# Tuning a minibinder against a pectinesterase inhibitor domain

The target is a pectinesterase inhibitor domain-containing protein from Malvaceae.

Target sequence: MCYLKFVSASGPQSKIKNAICVSPLSHLSPRNDEPDEPLRGKDLVNEVCNHTSDYKFCADTLLPSAASAPSATAGEIANTALRFAQVKATDARVLIASLLLKNSSSSTGRRLLQRCQLDNNKTIRELSSANDDLNSDSIDSMVEDLNNAANATRSCQDTIRETPFSSALDNKNIEVIKLCEIGVVSTKFFTIDDFT

Starting binder sequence: MEIILYFQIGEKEELIKFDNLKELTKEKIEELIEKYKNVEDADEVVKALEFALENYDEFIEFLKNSDEDLLRFVEYDENGNEQYHYAIVK

The two are predicted to dock like this:
């Protein structure tokens, strides 16, 4: 079943909710809000976000998403952050290509944008590797890949810092870096349930 | 209003520029479909163009009314995998 949808490039957004049932005998016992059970859903999102450099960005990104569903685990947070990072890195790729098209006659502008294009290509490759690492439970490699993606993105930011191109690209690049951080931080919350 | 359609075809990027929205006609979309229908790895691009043609008024309104420079078109394949195509509007 194939279909198309027109969507805004402001960012992907989705909301999923799951319910968890308890046995009827739990109501005859004390309510079992065990504080030692693994955090899930919105509580886990808030705890992950408290360990990031930008709580508000993290919460605004994850709380409307499937990562905050009641049964969602840290692996689902990592997967969500990684998908958003891939989307934002691809947004940056498209903007770089359009800027190259518009600035093809400026040798300085073209060189700087081509350096940023190489950096962005590396970011996208490292995010793809991080996705493969997540799916294969290679968590140390996933963290390395996410750090490499963020560093490649910072290299593009540094390249264009003093140019007019920064106004077009900085928001996408900043979000990629923050999403990579969310992915890395989420791995610190992985439990046995996050592994297949 | 300048419009750039961005497509990924295999390893290559294809950017198609229109100086204004009037140039982005049904006939032009049909021309692009014919151009890409025999191109290797362009099946998803042809599907996106066919969708835009089938929903032309919605497509044009989407381009006209966006507050943002970068717009996304999401394609879902038969397995539910997402593929994105882009437009840049000035």

Every structure and every effect on binding described here comes from computation, not experiment.

## Round 1: E13I+V74W

The E13I+V74W variant looks like a worse predicted binder than the starting design. In strand 2, binder Glu13 forms a salt bridge with target Arg93, which Ile only grazes. In strand 3, binder Trp74 keeps Val74's packing against target Val7 but loses its backbone hydrogen bond to target Lys5. Either swap could be responsible, and neither is kept.

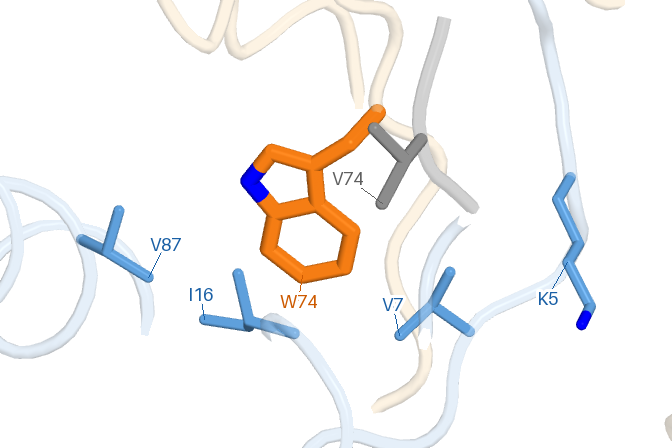
V74W is shown with target Lys5, Val7, Ile16 and Val87, with the old side chain gray, the new one orange and target residues blue. Each close-up shows one of several predicted models, with close polar atoms joined by dashes; the text counts only contacts that most of the models share.

## Round 2: Y76I

The predicted binding call for Y76I is no change. Binder Tyr76, in strand 3, packs against target Tyr3 and hydrogen-bonds to it backbone to backbone. Ile rests against target Lys5 instead. Contact with target Tyr3 seems dispensable, and the starting design stays.

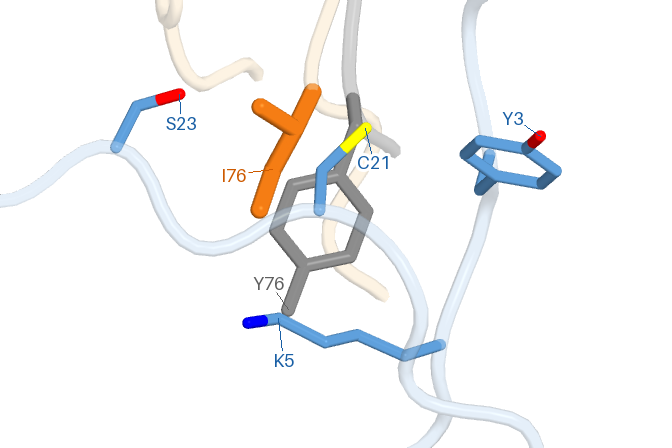
Y76I is shown with target Tyr3, Lys5, Cys21 and Ser23.

## Round 3: Y6F+E13I

Versus the starting design, Y6F+E13I is predicted to bind far worse. Binder Tyr6, in strand 1, hydrogen-bonds to target Arg93 and packs against Val94 and Ala97. Phe, lacking the hydroxyl, only packs against target Arg93 and Val94, while binder Ile13 replaces a salt bridge with packing. Leaving that arginine without these polar partners is plausibly costly, though the swaps cannot be judged separately. Both are dropped.

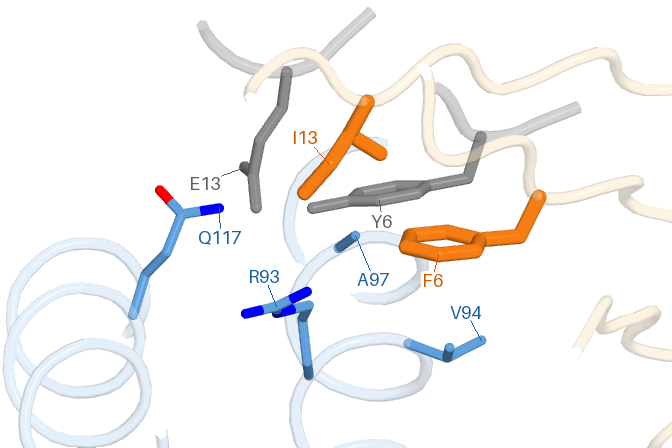
Y6F+E13I is shown with target Arg93, Val94, Ala97 and Gln117.

## Round 4: L15I

L15I is worth a look, because it sharply impairs predicted binding. Binder Leu15, in strand 2, lies against Ala97 and Leu101 on a target helix, and Ile hardly reaches either. The side chains are equal in size, but Ile branches closer to the backbone, so shape probably matters as well as hydrophobicity. Leu15 stays.

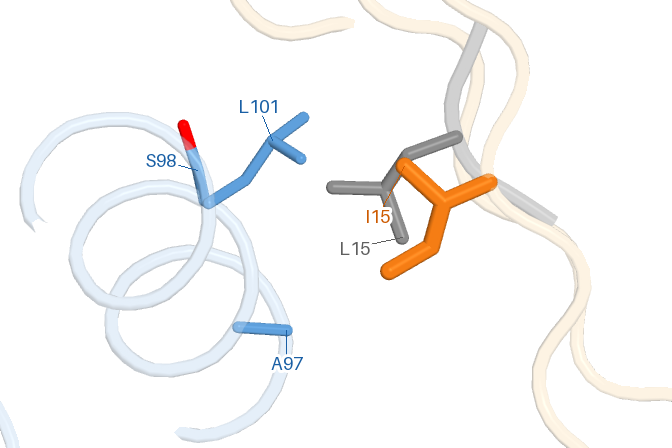
L15I is shown with target Ala97, Ser98 and Leu101.

## Round 5: F59Y

Following F59Y, the binder is expected to hold the target about as strongly as before. Either ring at this helix 2 position packs against target Phe6, and the added hydroxyl finds no target partner. Binder Leu70 gains a backbone hydrogen bond to target Ala9 without evident benefit. The swap is not kept.

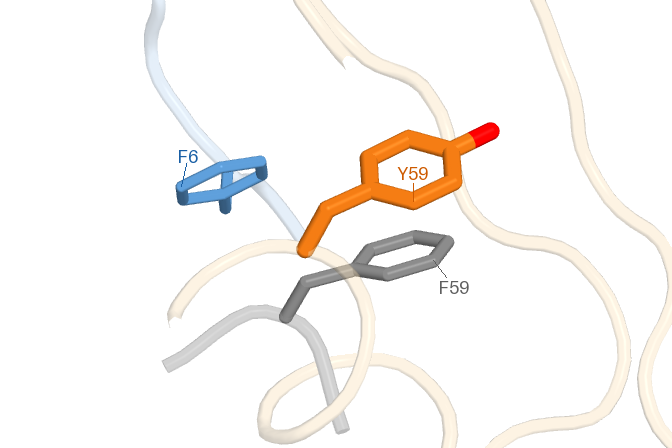
F59Y is shown with target Phe6.

## Round 6: R72V

The R72V variant's modelled grip is far looser than before. Binder Arg72, in strand 3, forms a salt bridge with target Asp91, packs against target Val7 and Ala9, and hydrogen-bonds to the backbone of that stretch. It also sits near the like charges of target Lys88 and Lys172.

With Val, the complex cannot be placed reliably. A short, neutral side chain cannot make the salt bridge, which may explain the loss. Arg72 stays.

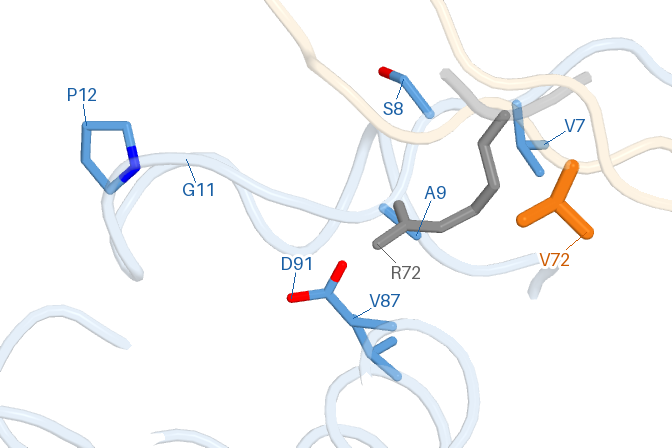
R72V is shown with target Val7, Ser8, Ala9, Gly11, Pro12, Val87 and Asp91.

## Round 7: E75Y

The E75Y variant looks like neither a better nor a worse predicted binder than the starting design. Binder Glu75, in strand 3, packs against target Leu4. Tyr makes no lasting target contact, but binder Phe73 picks up that leucine, perhaps compensating. The swap is set aside.

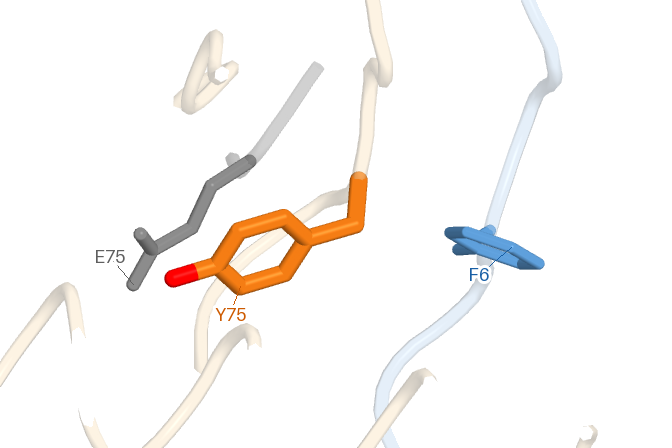
E75Y is shown with target Phe6, with the old binder laid onto the new pose.

## Round 8: E13D

The predicted binding call for E13D is a gain. Binder Asp13 keeps the salt bridge with target Arg93, and adds packing against Ala97 and a hydrogen bond to Gln117. Nearby, binder Gln8 and the backbone of binder Glu11 also engage target Arg93, although binder Glu2 loses its salt bridge with target Lys102.

Asp carries the same charge on a shorter side chain, which may let this edge of the binder sit more snugly. The variant becomes the best design so far.

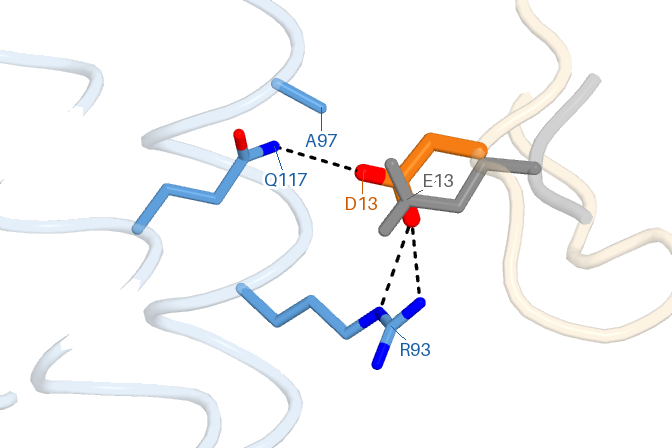
E13D is shown with target Arg93, Ala97 and Gln117.

## Round 9: D13N+E82P

Versus the best design so far, D13N+E82P is predicted to bind worse. Binder Asn13 resembles Asp in shape but is neutral: it still packs against target Ala97 and loses the bonds to Arg93 and Gln117. In strand 4, binder Pro82 gives up Glu82's salt bridge with target Arg83. Either lost charge could matter, as could proline's backbone constraint. Both swaps are dropped.

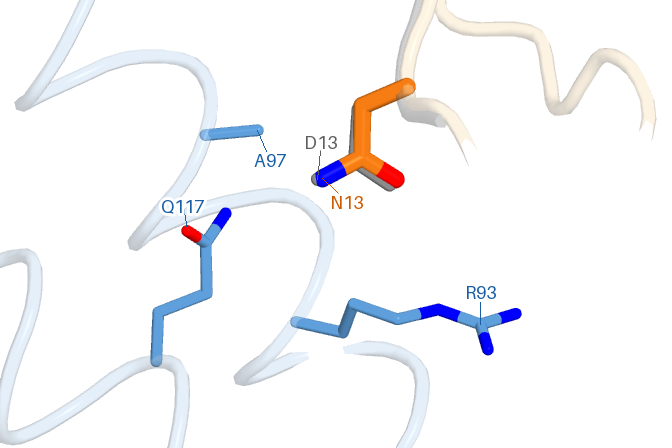
D13N is shown with target Arg93, Ala97 and Gln117, with the old binder laid onto the new pose.

## Round 10: Y84H+I88V

Y84H+I88V merits attention, because it improves predicted binding. Both positions are in strand 4. Binder His84 packs against target Val87 as Tyr did, while the smaller binder Val88 touches target Ser98 in place of Val94. Binder Ile4 now meets target Ser98 and Leu101, and binder Lys17 also reaches that leucine.

Smaller side chains may let the sheet settle against the helix, though neither swap can claim the credit alone. Binder Asp13 loses its bond to target Gln117, so that bond seems optional. Both swaps join E13D in the best design so far.

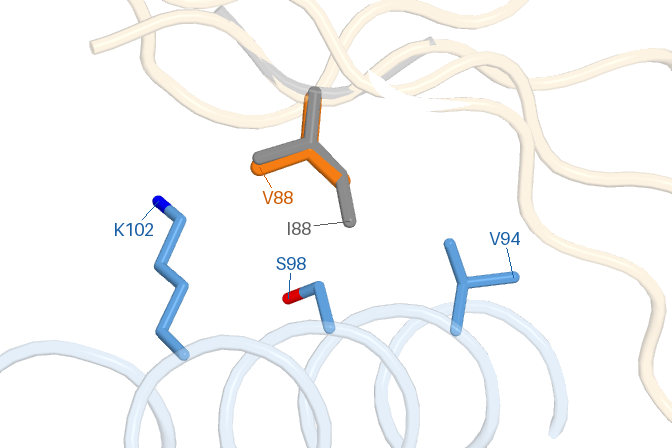
I88V is shown with target Val94, Ser98 and Lys102, with the old binder laid onto the new pose.

## Round 11: Y76I

Following Y76I in this newer background, predicted binding is about as strong as before. Binder Tyr76 has a backbone hydrogen bond to target Tyr3 and packs against Lys5, whereas Ile only brushes that lysine. As in round 2, these contacts seem to add little, and the swap is not kept.

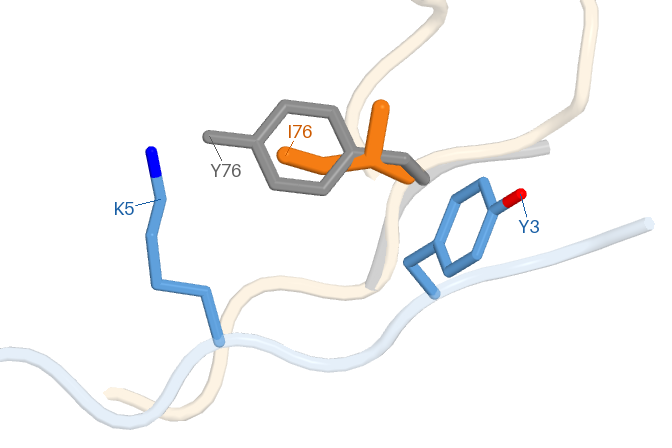
Y76I is shown with target Tyr3 and Lys5.

## Round 12: F62R

The F62R variant's modelled grip is tighter than before. Binder Phe62, in helix 2, packs against target Phe6 and Val7, but Arg has no stable target partner. The pose shifts, and binder Phe51, Phe59 and Glu68 also lose packing against the target's N-terminal segment.

Lost contacts do not explain a gain, though they suggest that holding this segment is unnecessary. F62R is carried into the best design so far.

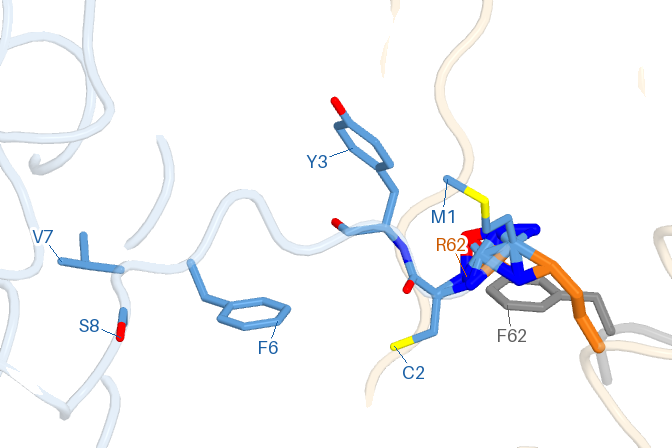
F62R is shown with target Met1, Cys2, Tyr3, Phe6, Val7 and Ser8.

## Round 13: E11Q+L15D

The E11Q+L15D variant looks like a far worse predicted binder than the best design so far, and no dependable pose emerges. Binder Glu11, in a loop, bonds to target Arg93 through its backbone, which Gln could in principle do too. Binder Leu15 covers target Ala97, Ser98 and Leu101, a largely nonpolar patch ill suited to a charged Asp. That makes L15D the likelier cause, though it is not tested alone. Neither is kept.

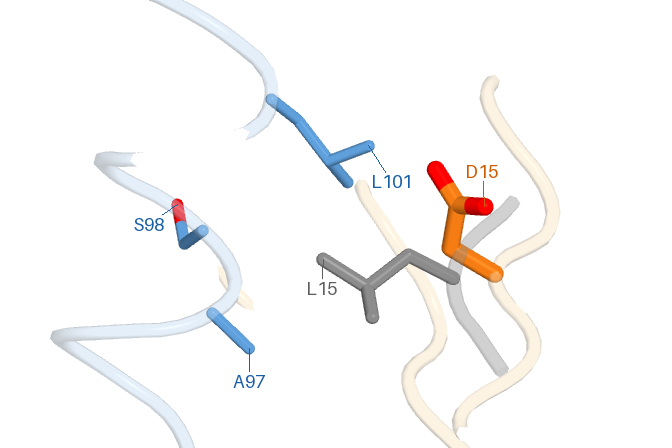
L15D is shown with target Ala97, Ser98 and Leu101.

## Round 14: D13L

The predicted binding call for D13L is a large loss. Binder Asp13 pairs with target Arg93 and packs against Ala97, while Leu scarcely touches either. Binder Tyr6 also loses its hydrogen bond to that arginine. This single swap supports what the earlier pairs hinted: a hydrophobic side chain is a poor substitute for the acid. Asp13 stays.

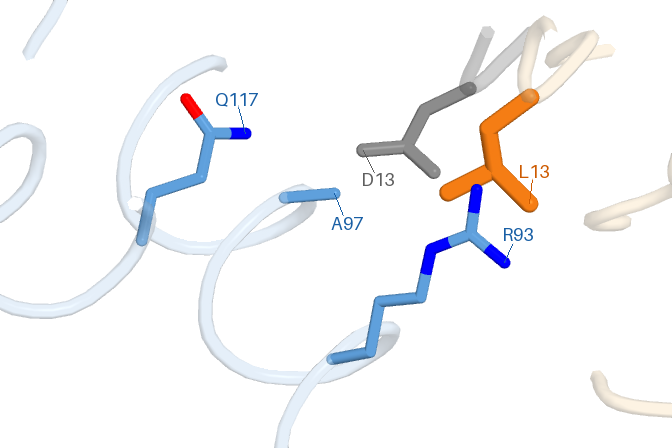
D13L is shown with target Arg93, Ala97 and Gln117.

## Round 15: V88P

Versus the best design so far, V88P is predicted to bind far worse. Binder Val88 packs against target Ser98, but with Pro the docking becomes uncertain. Proline lacks a backbone NH and fits poorly within a sheet, so it may distort strand 4 beyond that contact. Val88 stays.

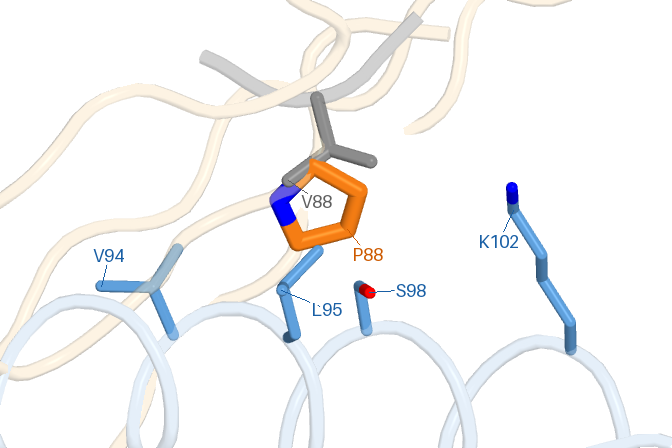
V88P is shown with target Val94, Leu95, Ser98 and Lys102, with the variant laid onto the earlier design's pose.

## Round 16: D13Y

D13Y is worth examining, because it greatly impairs predicted binding. No trustworthy pose is found, so Tyr's contacts are unknown. It removes the charge that pairs with target Arg93 and puts a bulky ring where binder Asp13 already touches target Ala97. Either effect could contribute, and the swap is dropped.

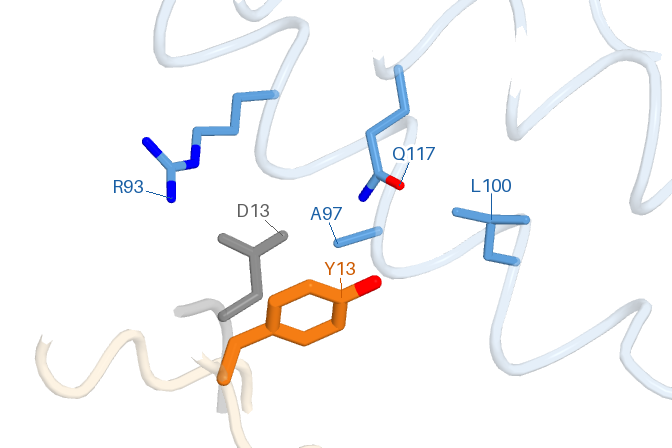
D13Y is shown with target Arg93, Ala97, Leu100 and Gln117, with the variant laid onto the earlier design's pose.

## Round 17: Q8W+L70Q

Following Q8W+L70Q, the binder is expected to hold the target far more weakly. In strand 1, binder Gln8 only skims target Arg93, whereas Trp packs against Thr90, Arg93 and Val94. In strand 3, binder Leu70 packs against target Asp91, Val94 and Leu95. Gln keeps the Val94 contact and hydrogen-bonds to the backbone of the other two.

However, the pose shifts and binder Ile4 leaves target Ser98, Leu101 and Lys102. The new contacts may come at the expense of the overall fit, through either swap. Both are dropped.

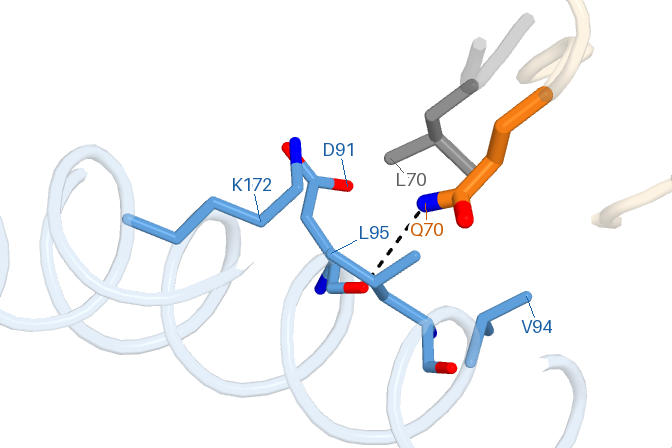
L70Q is shown with target Asp91, Val94, Leu95 and Lys172.

## Round 18: D13E+V88I

The D13E+V88I variant's modelled grip is looser than before. Both swaps restore starting residues. Binder Glu13 hydrogen-bonds to target Gln117 but lacks Asp's contacts with Arg93 and Ala97. Binder Ile88 touches target Val94 as well as Ser98, while binder Ile4 loses target Ser98 and Lys102. The result agrees with round 8's preference for Asp, although V88I may share the blame. Neither is kept.

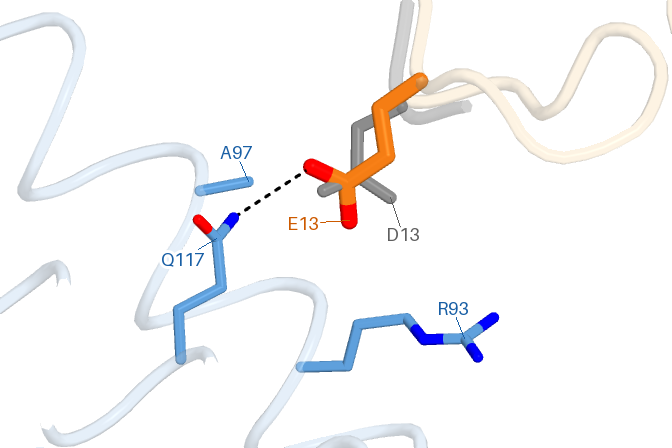
D13E is shown with target Arg93, Ala97 and Gln117.

## The final design

The best design overall comes from round 12 and carries E13D+F62R+Y84H+I88V. It is predicted to bind far better than the starting design, with a confidently modelled interface.

Final binder sequence: MEIILYFQIGEKDELIKFDNLKELTKEKIEELIEKYKNVEDADEVVKALEFALENYDEFIERLKNSDEDLLRFVEYDENGNEQHHYAVVK

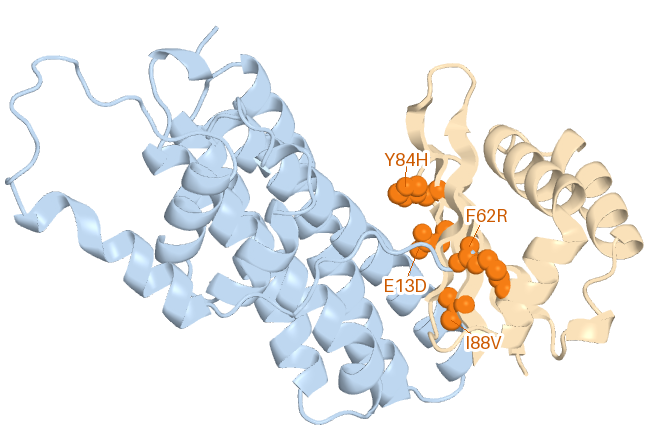
The whole final complex shows the target in pale blue, the binder in pale orange and the side chains that differ from the start as orange spheres.

## What this target wants

The predictions favor a binder sheet lying along the target helix from Val87 to Lys102, with opposite charges facing target Arg93 and Asp91. For Arg93, they favor a short acid, Asp, at binder position 13, accompanied by Tyr6's hydrogen bond and Glu11's backbone. For Asp91, they favor the long, positive binder Arg72, with binder Tyr86 adding a hydrogen bond.

Around these pairs, the favored packing is largely hydrophobic. Binder Leu15 covers target Ala97, Ser98 and Leu101, with binder Ile4 and Lys17 alongside, while binder Leu70 and Tyr86 meet target Val94. Binder His84 and Val88, favored as a pair, rest on target Val87 and Ser98. Contacts with the target's N-terminal segment appear expendable: binder positions 59, 75 and 76 tolerate the swaps tried, and Arg is preferred to Phe at 62.

The predictions disfavor Leu or Tyr at binder position 13, Ile at 15, Val at 72 and Pro at 88. Less certainly, since these swaps come in pairs, they argue against removing Tyr6's hydroxyl, placing a charge at 15, or combining a bulky residue at 8 with a polar one at 70.